# Mutating a nanobody against a LemA family protein

The starting design is a 113-residue nanobody, modelled against a largely helical patch on a LemA family protein from Bacillota.

Target sequence: MVVMILVAVPWGVHNSLTKLREYAEGSYYYDNTGYAIYDGIDVREATANNLITLARKYTDVNTNLVGLIDELDYNVRLSQNSYGNFEEEAQVNQAMGDAAQALYEELKKTELEETDQKYPDQLIAQMESEQDKINRSSYNDDAREFNARLEKFPVNLLRGLAGVSPLATFDYE

Starting nanobody: QVQLQESGGGLVQPGGSLRLSCAASGTDFSLDDMGWYRQAPGKERELVASILKSGLTRYAESVEGRFTISRDNVKNTLYLQMNSLKPEDTAMYYCRDYDTRSWGQGTQVTVSS

Predicted structure:
Amino acid sequence: MVVMILVAVPWGVHNSLTKLREYAEGSYYYDNTGYAIYDGIDVREATANNLITLARKYTDVNTNLVGLIDELDYNVRLSQNSYGNFEEEAQVNQAMGDAAQALYEELKKTELEETDQKYPDQLIAQMESEQDKINRSSYNDDAREFNARLEKFPVNLLRGLAGVSPLATFDYE
Amino acid sequence: QVQLQESGGGLVQPGGSLRLSCAASGTDFSLDDMGWYRQAPGKERELVASILKSGLTRYAESVEGRFTISRDNVKNTLYLQMNSLKPEDTAMYYCRDYDTRSWGQGTQVTVSS
Repeated sequence: MVVMILVAVPWGVHNSLTKLREYAEGSYYYDNTGYAIYDGIDVREATANNLITLARKYTDVNTNLVGLIDELDYNVRLSQNSYGNFEEEAQVNQAMGDAAQALYEELKKTELEETDQKYPDQLIAQMESEQDKINRSSYNDDAREFNARLEKFPVNLLRGLAGVSPLATFDYE
Repeated sequence: QVQLQESGGGLVQPGGSLRLSCAASGTDFSLDDMGWYRQAPGKERELVASILKSGLTRYAESVEGRFTISRDNVKNTLYLQMNSLKPEDTAMYYCRDYDTRSWGQGTQVTVSS
């Protein structure tokens, strides 16, 4: 009887957690409003590349831009290569936002051509607007619900089973 | 470099069925997460269905129960079986490879009486 309980209970818990995890993973591609965090990150990467392209026009005018461009470019490339690992994707998405903000702030100190003066504000606002959509995605709630289940006794003793590790969330401030 | 080509679109009466195919070249997509999207005139492109390499599927609410995503890894082909078609399903349908960030060129589906 004890051996049967020790096998049946962990197996039943594993199956329930797997279903919750699969539901949350699906929300990354299609949440309760039809939004996909995948698409949001793709938009942020493209917007960050536009900010880089703008900033490269002015590296002769302001050499402080060079390092900031390189840092943002690095995080965009890392983001593009992080697909398949939610923890890495989420960490890099935040780092990309931070690098974009730093580049934006330096561009605001740079004397831009008249035709370019509006773009730093527009591009950073586009990145933040898309992050607001990511923050509001139901995926984040679904992931937290799953993670909370992992922390409860006796489930917390079953950590490390395949497919039951925590899910990263993509919201941040 | 992955290249994706959709086929199987066309004109169909309401209630009819179509099966879309997406053939990939340049790589074996059996290791990739894939999806179908659609875009109606004047609307944003939206997810229709996705299938992960694990076999996990997700469907837009508007098509669940009517559409089925599948793939044949031997033929390197992604499918979308569309049943009980409605006029609101009229759109250009696109295949997507999430891992390579590639889109296909699209195939038109038109549902009208």

Numbering is sequential along each chain, without an antibody scheme. The nanobody's CDR2 and nearby framework cover target Glu22, Gly26, Tyr29 and Tyr30, while Asp33 in CDR1 hydrogen-bonds to target Tyr29 and Tyr83. CDR3 lies against target Tyr38 and Tyr83, with its Arg96 and Arg101 reaching the acidic group of target Asp39, Asp42 and Glu45.

Every structure and outcome here comes from computer prediction, with nothing measured in a lab. Each candidate carries mutations in the nanobody and is compared with the baseline, the best design so far.

## Serine 50 to threonine, tyrosine 98 to methionine

Predicted affinity increases sharply. In CDR2, Ser50 only grazes target Tyr29, whereas threonine, with its extra methyl, rests against the ring. In CDR3, Met98 keeps the contacts with target Tyr29 and Tyr38, including a backbone hydrogen bond to the latter, but leaves Tyr83. A flexible side chain may fit better among these rings, though either mutation could be responsible. Both enter the baseline.

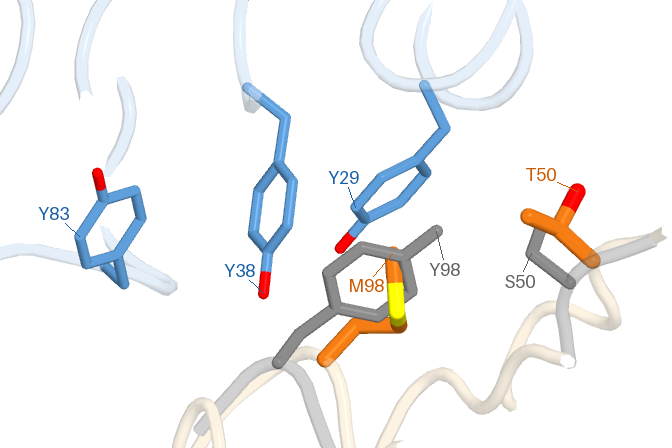
Serine 50 to threonine and tyrosine 98 to methionine beside target Tyr29, Tyr38 and Tyr83, with old side chains gray, new ones orange and target residues blue. Each close-up shows one of several predicted models, with close polar atoms joined by dashes; the text follows the consensus of the predictions, so the two can differ.

## Aspartate 33 to histidine, methionine 98 to tyrosine

This pair decreases predicted affinity. Both positions keep their partners, but binder Thr50 loses target Tyr29, and binder Glu61 loses its backbone hydrogen bond to target Tyr30. The bulkier rings may unsettle their neighbours.

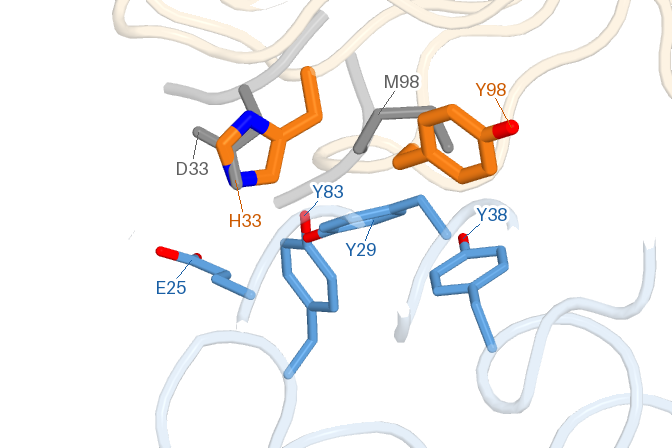
Aspartate 33 to histidine and methionine 98 to tyrosine near target Tyr29, Tyr38 and Tyr83.

## Aspartate 33 to valine, arginine 101 to tyrosine

Predicted affinity decreases steeply. Val33 still touches target Tyr29 but cannot hydrogen-bond to it. Tyr101 reaches target Gln80, Tyr83 and Glu89 while giving up the salt bridges to Asp42 and Glu45. The new contacts apparently cannot replace the lost polar ones.

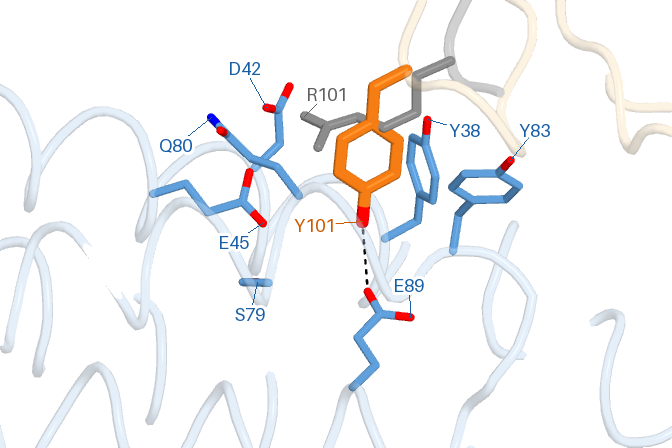
Arginine 101 to tyrosine among target Tyr38, Asp42, Glu45, Gln80, Tyr83 and Glu89.

## Aspartate 33 to glutamate, arginine 96 to leucine

The result is a large decrease in predicted affinity, and the nanobody cannot be placed reliably. In the baseline, Asp33 hydrogen-bonds to target Tyr29 and Arg96 to target Tyr38. A longer acid might overshoot, and leucine's side chain cannot hydrogen-bond at all.

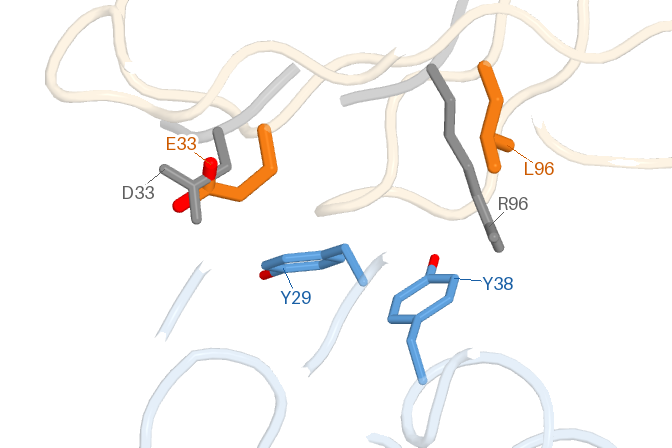
Aspartate 33 to glutamate and arginine 96 to leucine with target Tyr29 and Tyr38.

## Aspartate 99 to glycine

Predicted affinity is essentially unchanged, so the baseline stays. This CDR3 aspartate only brushes target Tyr29 and Tyr83, and glycine still skims Tyr83. In this baseline the side chain seems to add little.

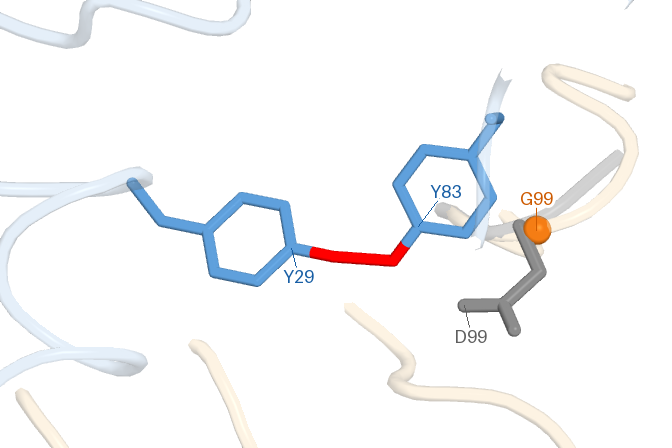
Aspartate 99 to glycine near target Tyr29 and Tyr83.

## Serine 54 to phenylalanine

Predicted affinity holds about steady. In CDR2, Ser54 hydrogen-bonds to target Glu22. Phenylalanine bonds to it through the backbone and leans on both Glu22 and target Thr18, apparently an even trade. Serine is kept.

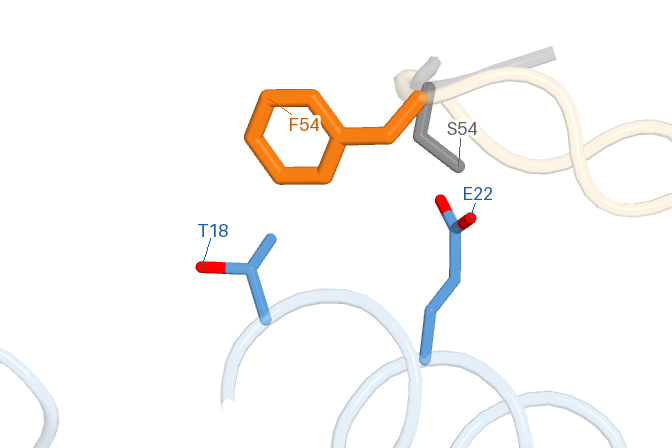
Serine 54 to phenylalanine beside target Thr18 and Glu22.

## Serine 54 to alanine, arginine 58 to glutamate

Here predicted affinity decreases sharply, with no trustworthy docking. Alanine lacks the hydroxyl that bonds to target Glu22. Arg58, also in CDR2, hydrogen-bonds to target Ser27 and the backbone of Tyr23, Gly26 and Tyr30. Glutamate cannot donate such bonds and probably sits poorly near backbone carbonyls.

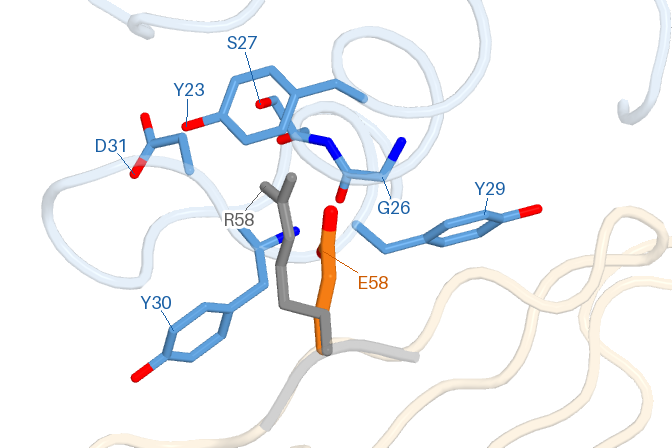
Arginine 58 to glutamate, overlaid on the baseline pose, near target Tyr23, Gly26, Ser27 and Tyr30.

## Arginine 101 to methionine

This mutation alone greatly decreases predicted affinity and leaves the pose uncertain. Methionine is long, like arginine, but cannot form its salt bridges with target Asp42 and Glu45. Positive charge is probably what matters here.

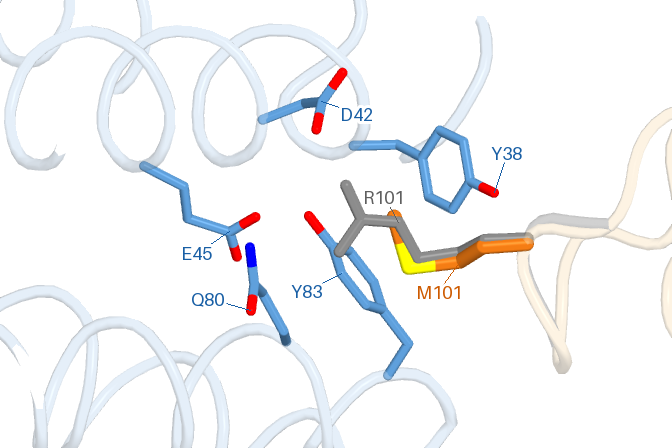
Arginine 101 to methionine, overlaid on the baseline pose, near target Tyr38, Asp42 and Glu45.

## Aspartate 33 to isoleucine, arginine 58 to aspartate

Predicted affinity decreases heavily, and no dependable complex emerges. Isoleucine cannot keep the hydrogen bond to target Tyr29, while aspartate brings negative charge toward the target backbone around Gly26. Either could be the cause.

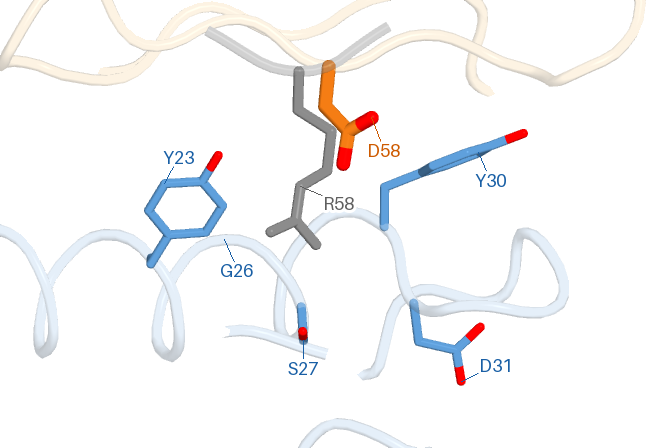
Arginine 58 to aspartate with target Tyr23, Gly26, Ser27, Tyr30 and Asp31.

## Arginine 58 to isoleucine

Predicted affinity increases. Isoleucine gives up arginine's hydrogen bonds and settles against target Gly26 and Tyr29, while binder Asp33 regains its bond to target Tyr83. Glycine leaves the helix surface open, so a nonpolar group may cover it better than a charged one. Ile58 joins the baseline.

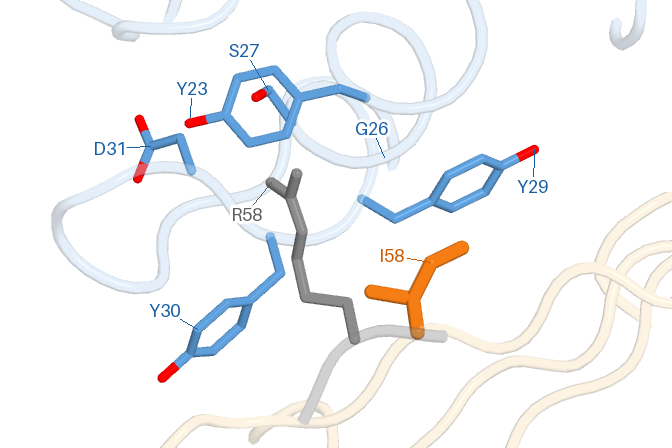
Arginine 58 to isoleucine over target Gly26, Tyr29 and Tyr30.

## Aspartate 33 to lysine, threonine 50 to glutamate

A large decrease in predicted affinity follows, without a credible pose. Baseline Asp33 hydrogen-bonds to target Tyr29 and Tyr83, and Thr50 nestles against Tyr29. Long, charged replacements plausibly fit badly around these rings.

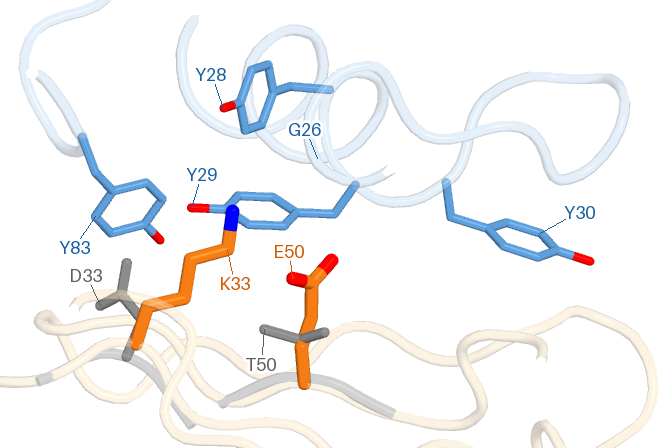
Aspartate 33 to lysine and threonine 50 to glutamate, overlaid on the baseline pose, near target Tyr29, Tyr30 and Tyr83.

## Arginine 96 to proline

Predicted affinity decreases drastically, and the placement becomes unreliable. Arg96 lies along target Tyr38 and forms a salt bridge with Asp42. Proline removes that reach and charge, and may also distort the base of CDR3.

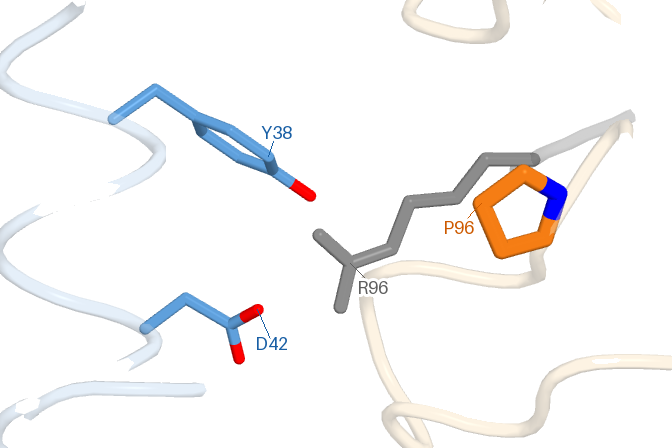
Arginine 96 to proline, overlaid on the baseline pose, with target Tyr38 and Asp42.

## Tyrosine 59 to phenylalanine, arginine 96 to isoleucine

Predicted affinity again decreases sharply. The nanobody shifts, and position 59 in CDR2 grazes target Asn50 instead of Tyr30. Ile96 finds no stable partner, and binder Asp33 and Thr50 lose their hold on target Tyr29. Removing arginine's salt bridge is the likelier cause, since Tyr59 makes so little contact.

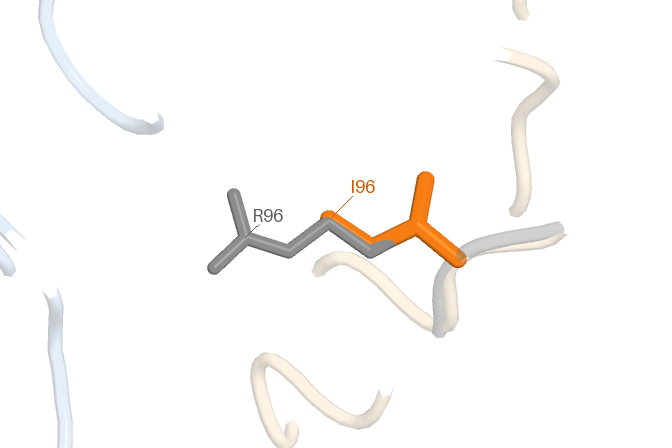
Arginine 96 to isoleucine, with the old binder overlaid on the new pose and no target residue close enough to draw.

## Aspartate 99 to methionine

The candidate shows a large decrease in predicted affinity. In this baseline Asp99 rests against target Tyr83, whereas methionine only skims Tyr29, Tyr83 and Gly84. Binder Asp33 also loses its packing with target Tyr83, and Arg101 its hydrogen bond to target Tyr38. Since glycine was tolerated earlier, added bulk may be the trouble.

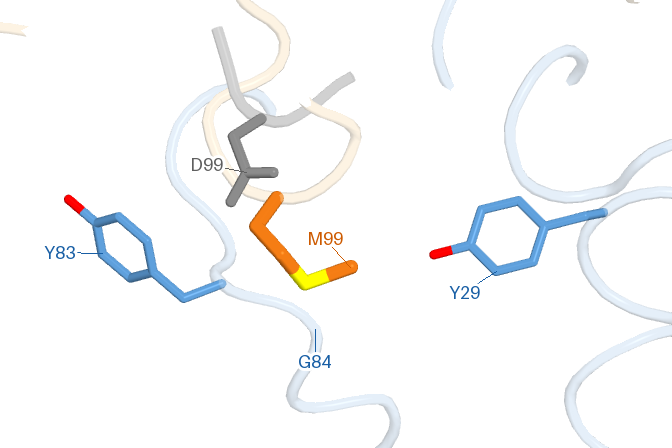
Aspartate 99 to methionine near target Tyr29, Tyr83 and Gly84.

## Isoleucine 58 to phenylalanine, tyrosine 59 to serine

Together these increase predicted affinity. Phe58 extends the contact with target Gly26 and Tyr29 to Glu25 and Tyr30, and the backbones of binder Ala49 and Thr50 gain hydrogen bonds to target Tyr30. Ser59, like the tyrosine before it, hardly meets the target. A flat ring over the glycine is an appealing explanation, but its effect is not isolated. Both mutations are carried forward.

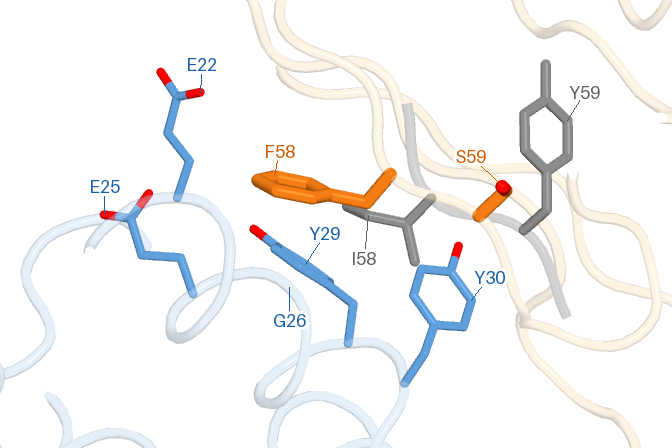
Isoleucine 58 to phenylalanine and tyrosine 59 to serine beside target Glu25, Gly26, Tyr29 and Tyr30.

## Phenylalanine 29 to serine, methionine 98 to tyrosine

Predicted affinity decreases. Binder position 29, in CDR1, has no lasting target contact with either side chain, and Tyr98 keeps methionine's partners. However, framework Leu47 loses target Tyr29 and Tyr30, and Ala49 loses its bond to Tyr30, suggesting an indirect effect on the fit.

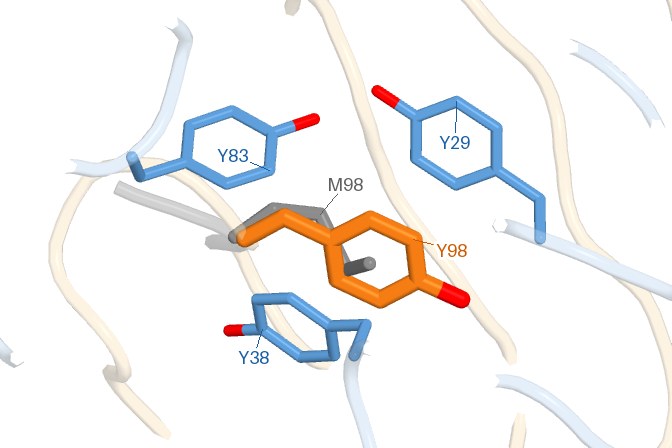
Methionine 98 to tyrosine among target Tyr29, Tyr38 and Tyr83.

## Methionine 98 to tyrosine, aspartate 99 to glycine

This combination strongly decreases predicted affinity. Tyr98 retains the same partners, but Gly99 has only a faint contact with target Tyr83. In the framework, Tyr37 stops pressing against target Asp39 and Leu47 leaves target Tyr29. Glycine's earlier tolerance may not carry over now that Asp99 makes a firmer contact.

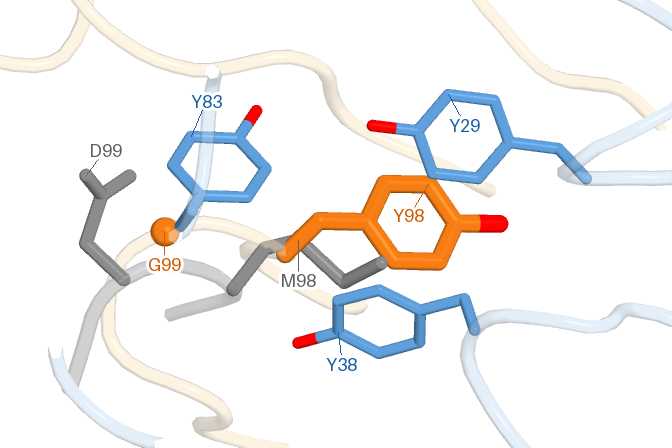
Methionine 98 to tyrosine and aspartate 99 to glycine near target Tyr29, Tyr38 and Tyr83.

## Phenylalanine 58 to isoleucine, aspartate 99 to glycine

Predicted affinity decreases by a wide margin. Ile58 keeps target Gly26 and Tyr30 but loses Glu25 and Tyr29, and Gly99 again loosens the contact with target Tyr83. Both mutations shrink the interface, and their shares cannot be separated.

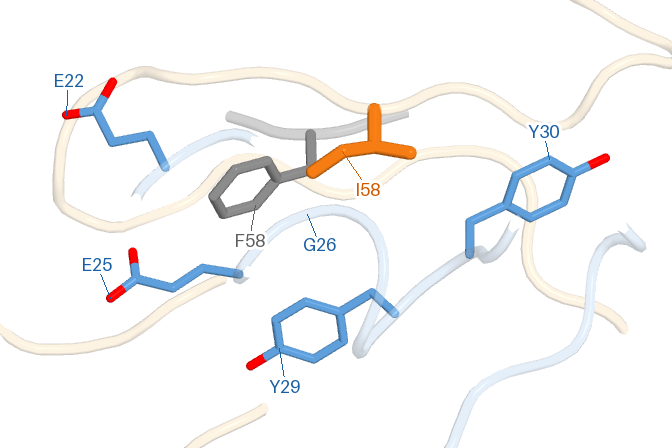
Phenylalanine 58 to isoleucine over target Glu25, Gly26, Tyr29 and Tyr30.

## The best design and what the target wants

The best design carries serine 50 to threonine, arginine 58 to phenylalanine, tyrosine 59 to serine and tyrosine 98 to methionine. Its predicted affinity is far above the starting design's, and its interface is modelled with confidence.

Final nanobody: QVQLQESGGGLVQPGGSLRLSCAASGTDFSLDDMGWYRQAPGKERELVATILKSGLTFSAESVEGRFTISRDNVKNTLYLQMNSLKPEDTAMYYCRDMDTRSWGQGTQVTVSS

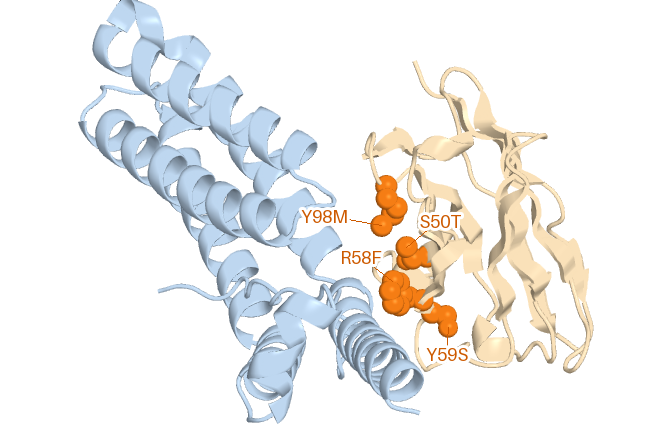
The final complex, with the target pale blue, the binder pale orange and side chains that differ from the start as orange spheres.

The predictions favor nonpolar cover for target Gly26, Tyr29 and Tyr30, led by binder Phe58 and supported by Thr50, Leu47 and Leu52. At position 98 they favor methionine among target Tyr29, Tyr38 and Tyr83, although it was never changed alone. Beside target Tyr38, Asp42 and Glu45, they favor arginine at both 96 and 101.

Near target Tyr83, the safest choice is aspartate at 33 and 99, with the caveat that position 33 was only changed alongside other mutations. Position 54 tolerates a large ring without predicted gain. The predictions argue against uncharged residues at 96 or 101, methionine at 99 and, less directly, an acid at 58.